Q: The target is a eukaryotic Armadillo/beta-catenin repeat family protein: MGDNLMQQSVSLLQVKDPLFKRMGASRLARFAIDDERRMKIVEIGGAQHLLNMLESARDDRTRKEALKALFAISKSGQDSNLSAN

The starting nanobody, numbered sequentially along its chain, is: QVQLVESGGRLVQTGGSLRLSCAASGDLSNVLLMGWFRQAPGKEREFVAAIRWSTGSTYYADSVAGRFTISRDNAKNTVALQMNSLKPEDTAIYYCAALDDRGSYYLELYWGQGTQVTVSS

Predicted starting complex, target first:
């Protein structure tokens, strides 16, 4: 259903400009609403690209967005504390 | 499949130092990242530090950069957080976390039970 948008978001992680990397990571975190979506994001390479984003980041905001997305695409029952509000 | 046990949290004075330890057990061969988060009363759990398990590369929140050091002891499967120049704002429950690749496109995030750090004026 949202496969094209997920692919676009993973592609944004590979763009040089950190603003676009953060946009891609934020969108992937929002798509990760259930285990099927989380597993799909991993299937299309999202986890590896988020790790690459984390490793190449030069600022804390970019590191935080990569980590937030990595945690969001992991098993949801263990993420509840990260979204406390 | 991964179990995490933190230790070392206690009461310390402002300006003091403290070393937290996290003992990891189970199958660590596919762990992507290990790290530390903290949660102060009334606040969201926040990132503190992480280490890339395969490379040893380290990452820090701006609020702790230069004061805290994350490290890995491969011989003991432990992750440590050396905390120097502690401030009252560092008061929180500190949680060890591990991001594990379970295969079949499945990531799992494991948490320890947390260890309390209190920094007094």
């Amino acid at each position: 259903m949202g496969d094209n948008l997920m692919q676009q978001s993973v592609s944004l992680l590979q763009v040089k400009d950190p603003l676009f990397k953060r946009m891609g990571a934020s969108r992937l975190a929002r798509f990760a609403i259930d285990d099927e979506r989380r597993m799909k994001i991993v299937e299309i390479g999202g986890a590896q690209h988020l790790l690459n984003m984390l490793e190449s980041a030069r600022d804390d905001r970019t590191r935080k967005e990569a980590l937030k997305a990595l945690f969001a695409i992991s098993k949801s029952g263990q993420d509840s504390n990260l979204s406390a509000n | 499949q991964v179990q995490l046990v933190e230790s070392g949290g206690r009461l310390v004075q402002t300006g003091g130092s403290l070393r937290l330890s996290c003992a990891a057990s189970g199958d660590l061969s596919n762990v992507l990242l290990m790290g530390w988060f903290r949660q102060a009363p009334g606040k969201e759990r926040e990132f503190v530090a992480a280490i890339r398990w395969s490379t040893g590369s380290t990452y820090y929140a701006d609020s702790v950069a230069g004061r805290f050091t994350i490290s890995r002891d491969n011989a003991k499967n432990t992750v440590a957080l050396q905390m120097n120049s502690l401030k009252p704002e560092d008061t929180a429950i500190y949680y060890c976390a591990a991001l594990d690749d379970r295969g079949s496109y499945y990531l799992e995030l494991y948490w320890g039970q947390g260890t309390q750090v209190t920094v007094s004026s």

A: None of these binders has been made or tested; structures and binding effects alike are predictions.

Q: In the binder's CDR3, Tyr105 rests on target Met39, Val42 and Glu43, while Glu108 grazes target Ser74 and Lys75. Which way does binding move with Tyr105→Lys + Glu108→Tyr?

A: Predicted binding improves, making this variant the incumbent. Lys105 keeps only Met39, but Tyr108 lies against target Lys75 and Gly77, and binder Tyr106 gains target Asp35 and Met39. Broader aromatic packing may help, though neither mutation is isolated.

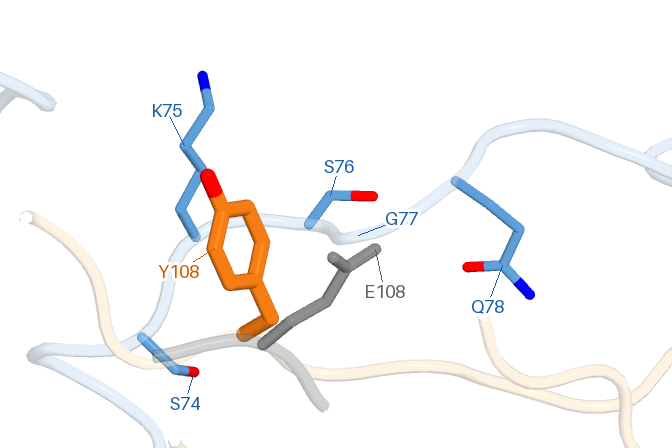
Glu108→Tyr beside target Ser74 to Gln78, with the old side chain gray, the new orange and the target blue. The close-ups each come from a single predicted structure, whose polar contacts are dashed; some don't hold up in repeat predictions, and the text doesn't count them.

Q: Binder Ser104 skims target Val42, and Leu107 sits against target Ile73 and Ser74. Tighter or looser after Ser104→Ala + Leu107→Phe?

A: Looser, by prediction, so the incumbent stays. Ala104 still skims Val42, while Phe107 trades Ile73 for target Ala47, Leu51 and Leu70. The ring may fit this hydrophobic patch awkwardly.

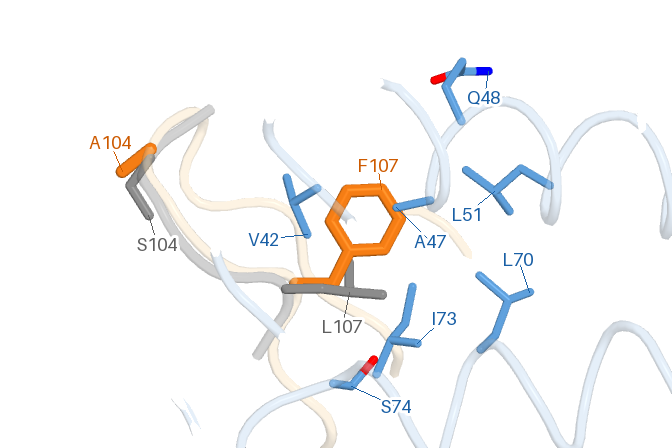
Ser104→Ala + Leu107→Phe near target Val42, Ala47, Leu70 and Ile73.

Q: Binder Lys105 touches target Met39. After Lys105→Ile, does the nanobody bind more or less avidly?

A: Less avidly, the prediction suggests. Ile105 touches the same methionine, so the contacts leave the loss unexplained.

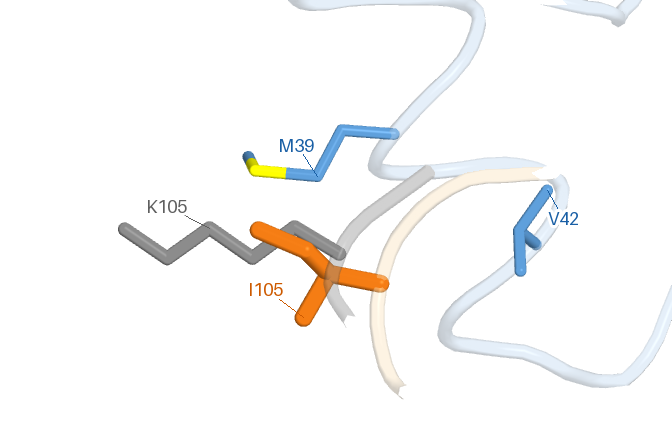
Lys105→Ile beside target Met39 and Val42.

Q: Binder Tyr106 covers target Asp35, Met39 and Lys75, and Tyr108 covers target Lys75 and Gly77. Does Tyr106→Ser + Tyr108→Glu strengthen binding?

A: No, predicted binding gets much weaker. Ser106 hardly reaches the target, and Glu108 forms a salt bridge with Lys75 but leaves Gly77. A charge pair apparently cannot replace the packing of two rings.

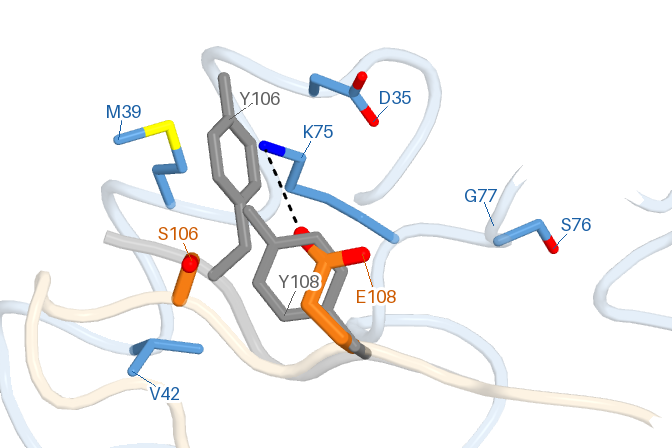
Tyr106→Ser + Tyr108→Glu near target Asp35, Met39 and Lys75.

Q: Binder Tyr110, also in CDR3, meets target Gln78 and shares Gly77 with Tyr108. What direction does binding take with Tyr108→Phe + Tyr110→Arg?

A: Computed binding deteriorates sharply. Phe108 retains only target Lys75, and Arg110 finds no lasting partner. Uncovering the target loop around Gly77 is a plausible cause.

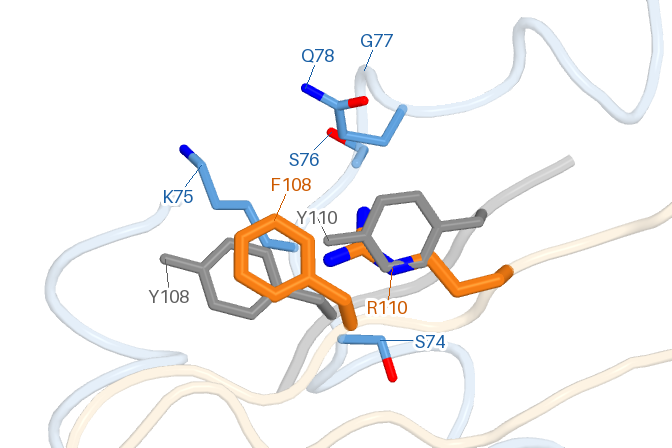
Tyr108→Phe + Tyr110→Arg along target Ser74 to Gln78.

Q: Tighter or looser after Tyr106→Trp, enlarging the ring on target Asp35, Met39 and Lys75?

A: Neither, really, in the prediction, and the incumbent keeps tyrosine. The pose shifts, but Trp106 touches the same residues, suggesting room for either aromatic side chain.

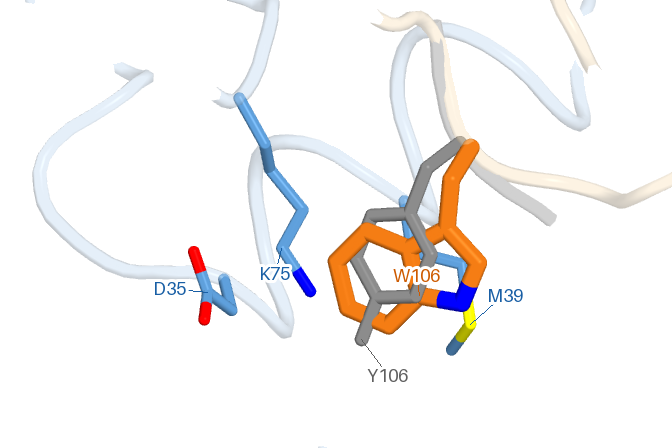
Tyr106→Trp beside target Asp35, Met39 and Lys75.

Q: Tyr106→Ser + Tyr108→Gln replaces both rings touching target Lys75. Is binding more or less avid?

A: Far less avid, as modelled. The pose shifts, Ser106 makes only glancing contact, and Gln108 hydrogen-bonds to the Lys75 backbone. With neutral glutamine faring badly too, lost ring packing seems a likelier cause than charge.

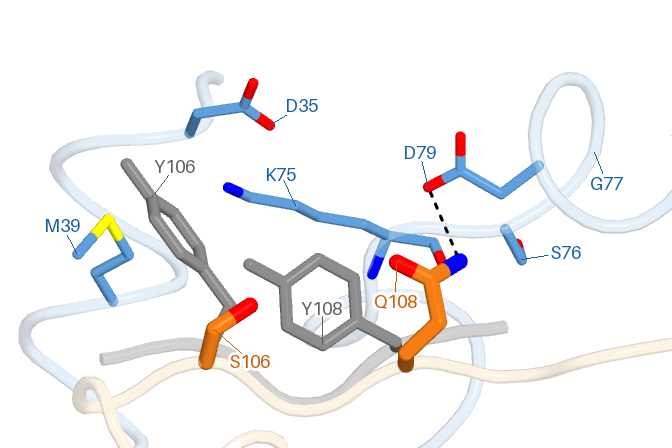
Tyr106→Ser + Tyr108→Gln near target Met39, Lys75 and Gly77.

Q: In CDR2, Tyr59 leans on target Leu54 and Arg63. Does Tyr59→Leu strengthen binding?

A: Yes, it is predicted to, and this becomes the incumbent. Leu59 keeps Leu54 and releases Arg63. Elsewhere, binder Phe37 gains target Leu67, while binder Arg52 and Asp62 gain hydrogen bonds to target Asn52 and Asp60, respectively. A smaller hydrophobic side chain may let this face settle closer.

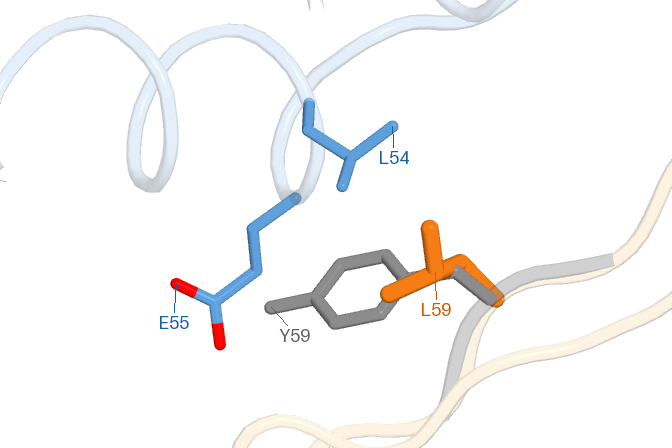
Tyr59→Leu near target Leu54 and Glu55, with the old binder laid onto the new pose.

Q: In CDR3, Leu109 contacts target Phe71, and Tyr106 still covers target Asp35, Met39 and Lys75. Which way does Tyr106→Phe + Leu109→Gly move binding?

A: Steeply downward, in the prediction. Phe106 keeps its partners. Gly109 preserves backbone hydrogen bonds to target Lys75 and Gly77 but loses Phe71, and packing on target Leu51 falls away. Glycine's flexibility and missing side chain are suspects, though neither mutation appears alone.

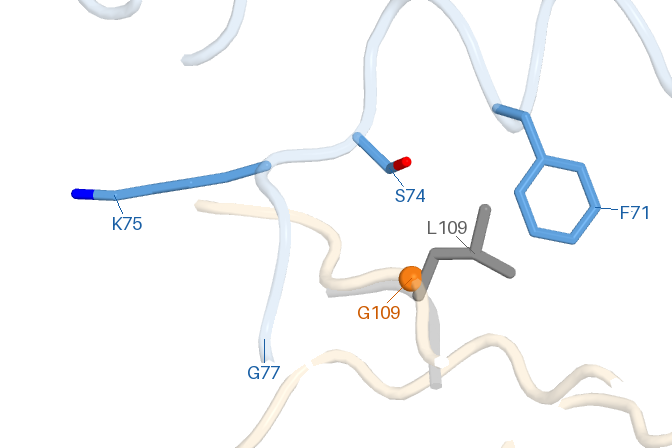
Leu109→Gly beside target Phe71, Lys75 and Gly77.

Q: Tyr106→Thr + Leu107→Arg changes that same ring and the leucine on target Ile73 and Ser74. Tighter or looser?

A: Much looser, as computed. Thr106 merely brushes target Lys75, and Arg107 exchanges the leucine's packing partners for target Ala47. Losing the ring and putting charge into a hydrophobic patch may both hurt.

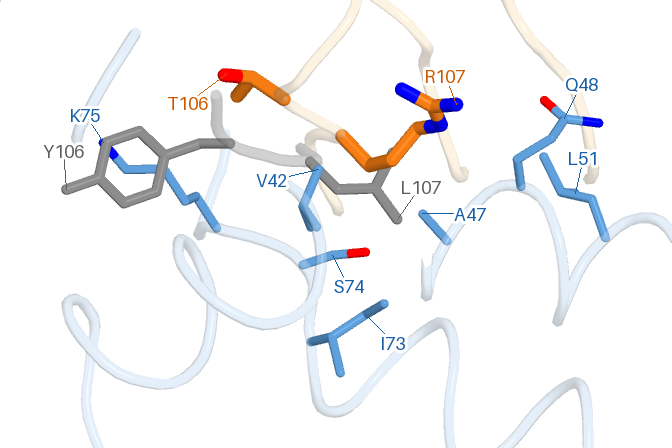
Tyr106→Thr + Leu107→Arg near target Ala47, Ile73 and Lys75.

Q: With binder Leu107 on target Ile73 and Ser74, and Tyr110 on target Gly77 and Gln78, does the Leu107→Ala + Tyr110→Trp variant bind more or less avidly?

A: It is expected to bind far less avidly. Trp110 adds target Leu82, but Ala107 loses Ile73. Alanine probably leaves a gap that the larger ring elsewhere cannot offset.

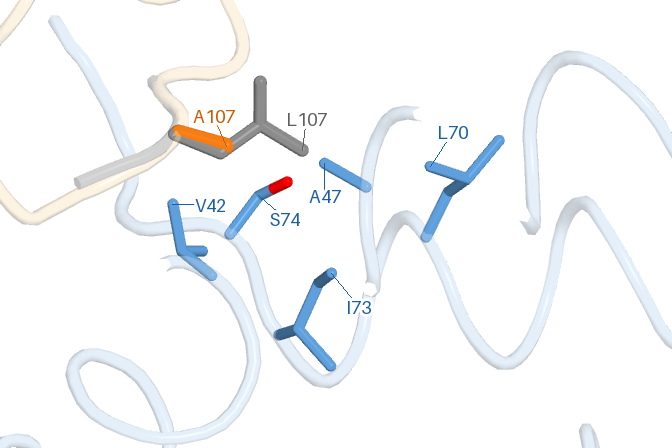
Leu107→Ala near target Ala47, Ile73 and Ser74.

Q: Does Tyr108→Leu, replacing the ring on target Lys75 and Gly77, strengthen binding?

A: No, modelled binding weakens. Leu108 holds Lys75 but not Gly77, and binder Arg102 loses its hydrogen bond to the Gly77 backbone. Tyrosine seems to span this loop better.

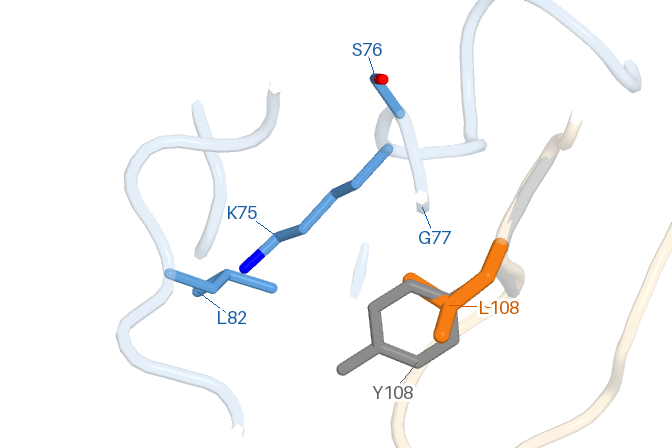
Tyr108→Leu beside target Lys75, Ser76 and Gly77.

Q: Leu32 in CDR1 touches target Leu51, and Ser57 in CDR2 hydrogen-bonds to target Glu55. How does binding change with Leu32→Phe + Ser57→Glu?

A: It deteriorates greatly in the prediction. Phe32 keeps Leu51, but the pose shifts and binder Leu33 leaves target Leu51 and Leu54. Glu57 loses the hydrogen bond. Added bulk and repulsion from Glu55 could each contribute.

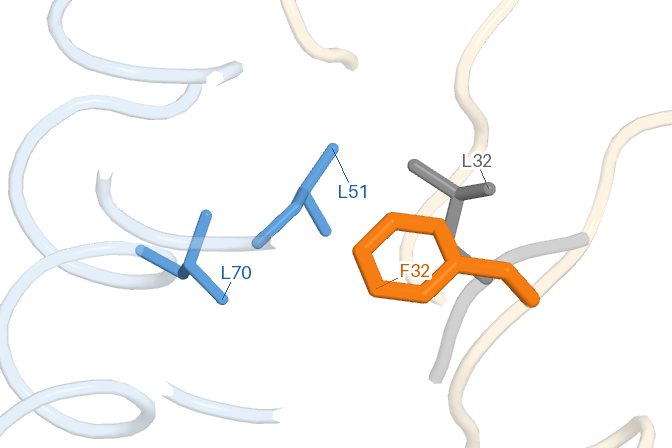
Leu32→Phe near target Leu51 and Leu70, with the old binder laid onto the new pose.

Q: In the incumbent, Leu33 lies on target Leu51 and Leu54, and Leu109 on target Phe71. Tighter or looser after Leu33→Asn + Leu109→Met?

A: Far looser is the prediction. Met109 preserves the leucine's contacts, while Asn33 loses Leu54. A polar amide probably suits those target leucines poorly, although methionine may share the blame.

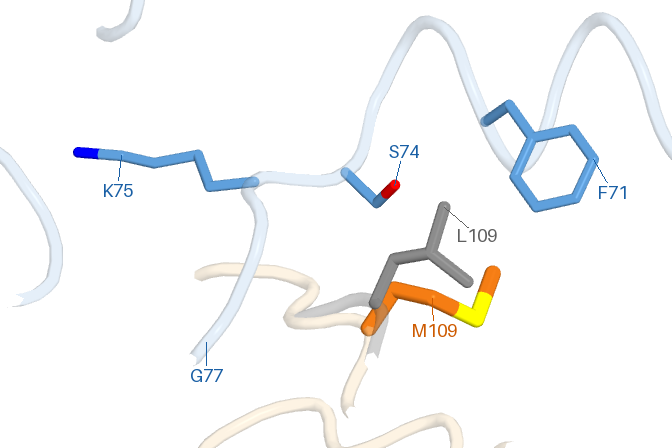
Leu109→Met beside target Phe71, Lys75 and Gly77.

Q: Leu99 in CDR3 meets target Leu70, and Tyr108 spans target Lys75 and Gly77. Is binding more or less avid after Leu99→Asp + Tyr108→Asp?

A: Much less avid, by prediction. No reliable bound arrangement emerges, so the new contacts are unknown. Burying a carboxylate against Leu70 would plausibly be costly.

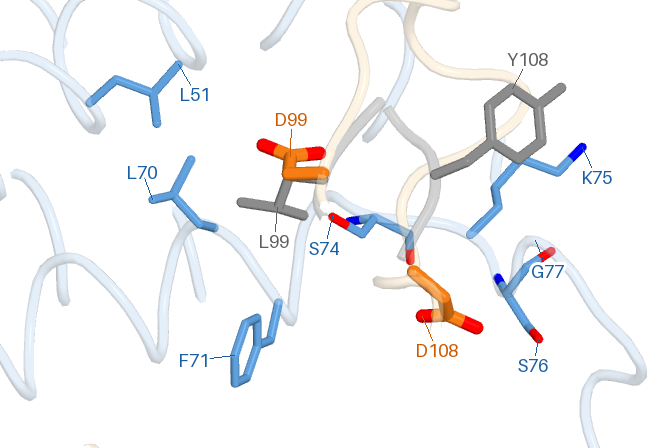
Leu99→Asp + Tyr108→Asp near target Leu70, Lys75 and Gly77, with the variant laid onto the earlier pose.

Q: Arg52 in CDR2 touches target Leu51, hydrogen-bonds to target Asn52 and forms a salt bridge with target Glu55. Binder Leu107 rests on target Ile73 and Ser74. Does Arg52→Ile + Leu107→Ile strengthen binding?

A: Yes, predicted binding strengthens, giving a new incumbent. Ile52 gives up those polar bonds and Leu51 but still lies against Glu55, as binder Thr55 now does. Ile107 keeps the leucine's partners and adds target Ala47. Its branching may fit the patch better, though the two mutations cannot be separated.

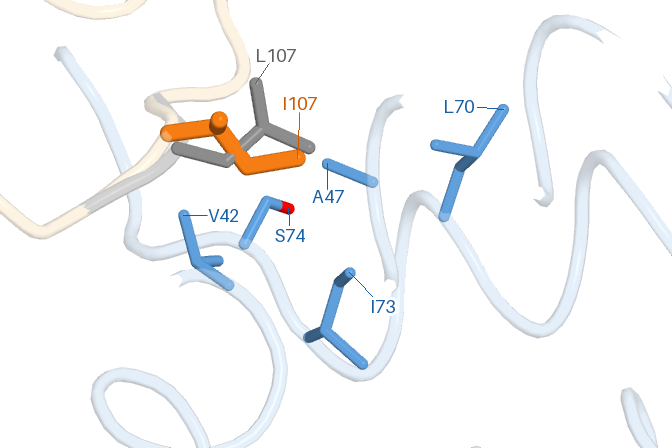
Leu107→Ile near target Ala47, Ile73 and Ser74.

Q: Which design is best overall?

A: The one carrying Arg52→Ile + Tyr59→Leu + Tyr105→Lys + Leu107→Ile + Glu108→Tyr, predicted to bind far better than the start, with a confidently modelled interface: QVQLVESGGRLVQTGGSLRLSCAASGDLSNVLLMGWFRQAPGKEREFVAAIIWSTGSTLYADSVAGRFTISRDNAKNTVALQMNSLKPEDTAIYYCAALDDRGSKYIYLYWGQGTQVTVSS

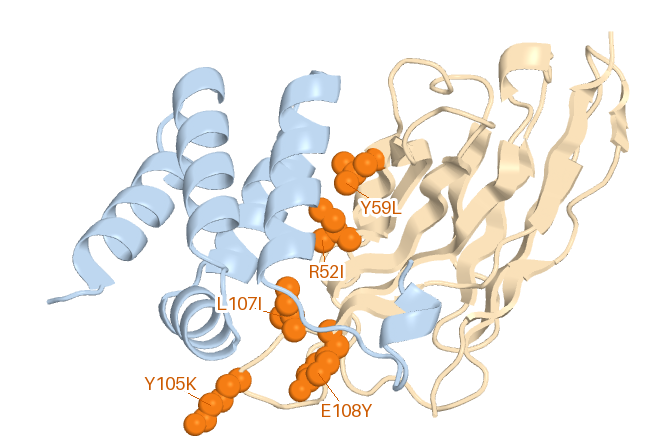
The final complex, target pale blue and binder pale orange, with side chains that differ from the start as orange spheres.

Q: What does this target want from a binder?

A: The predictions favor a CDR3 whose backbone pairs with target Lys75 and Gly77, with a large aromatic at 106, tyrosines at 108 and 110, lysine over isoleucine at 105, and a medium aliphatic side chain at 107. Against the target's helices, they favor binder leucines at 32, 33, 59, 99 and 109, covering target Leu51, Leu54, Leu70 and Phe71, with framework aromatics alongside. Near target Glu55, small hydroxyl side chains at binder 55 and 57 supply hydrogen bonds, and the salt bridge from 52 appears dispensable.

They disfavor small polar residues at 106, phenylalanine, alanine or arginine at 107, acid at 57, and polar residues or glycine in place of the packing leucines. Most of those warnings rest on paired mutations, so individual blame remains an inference.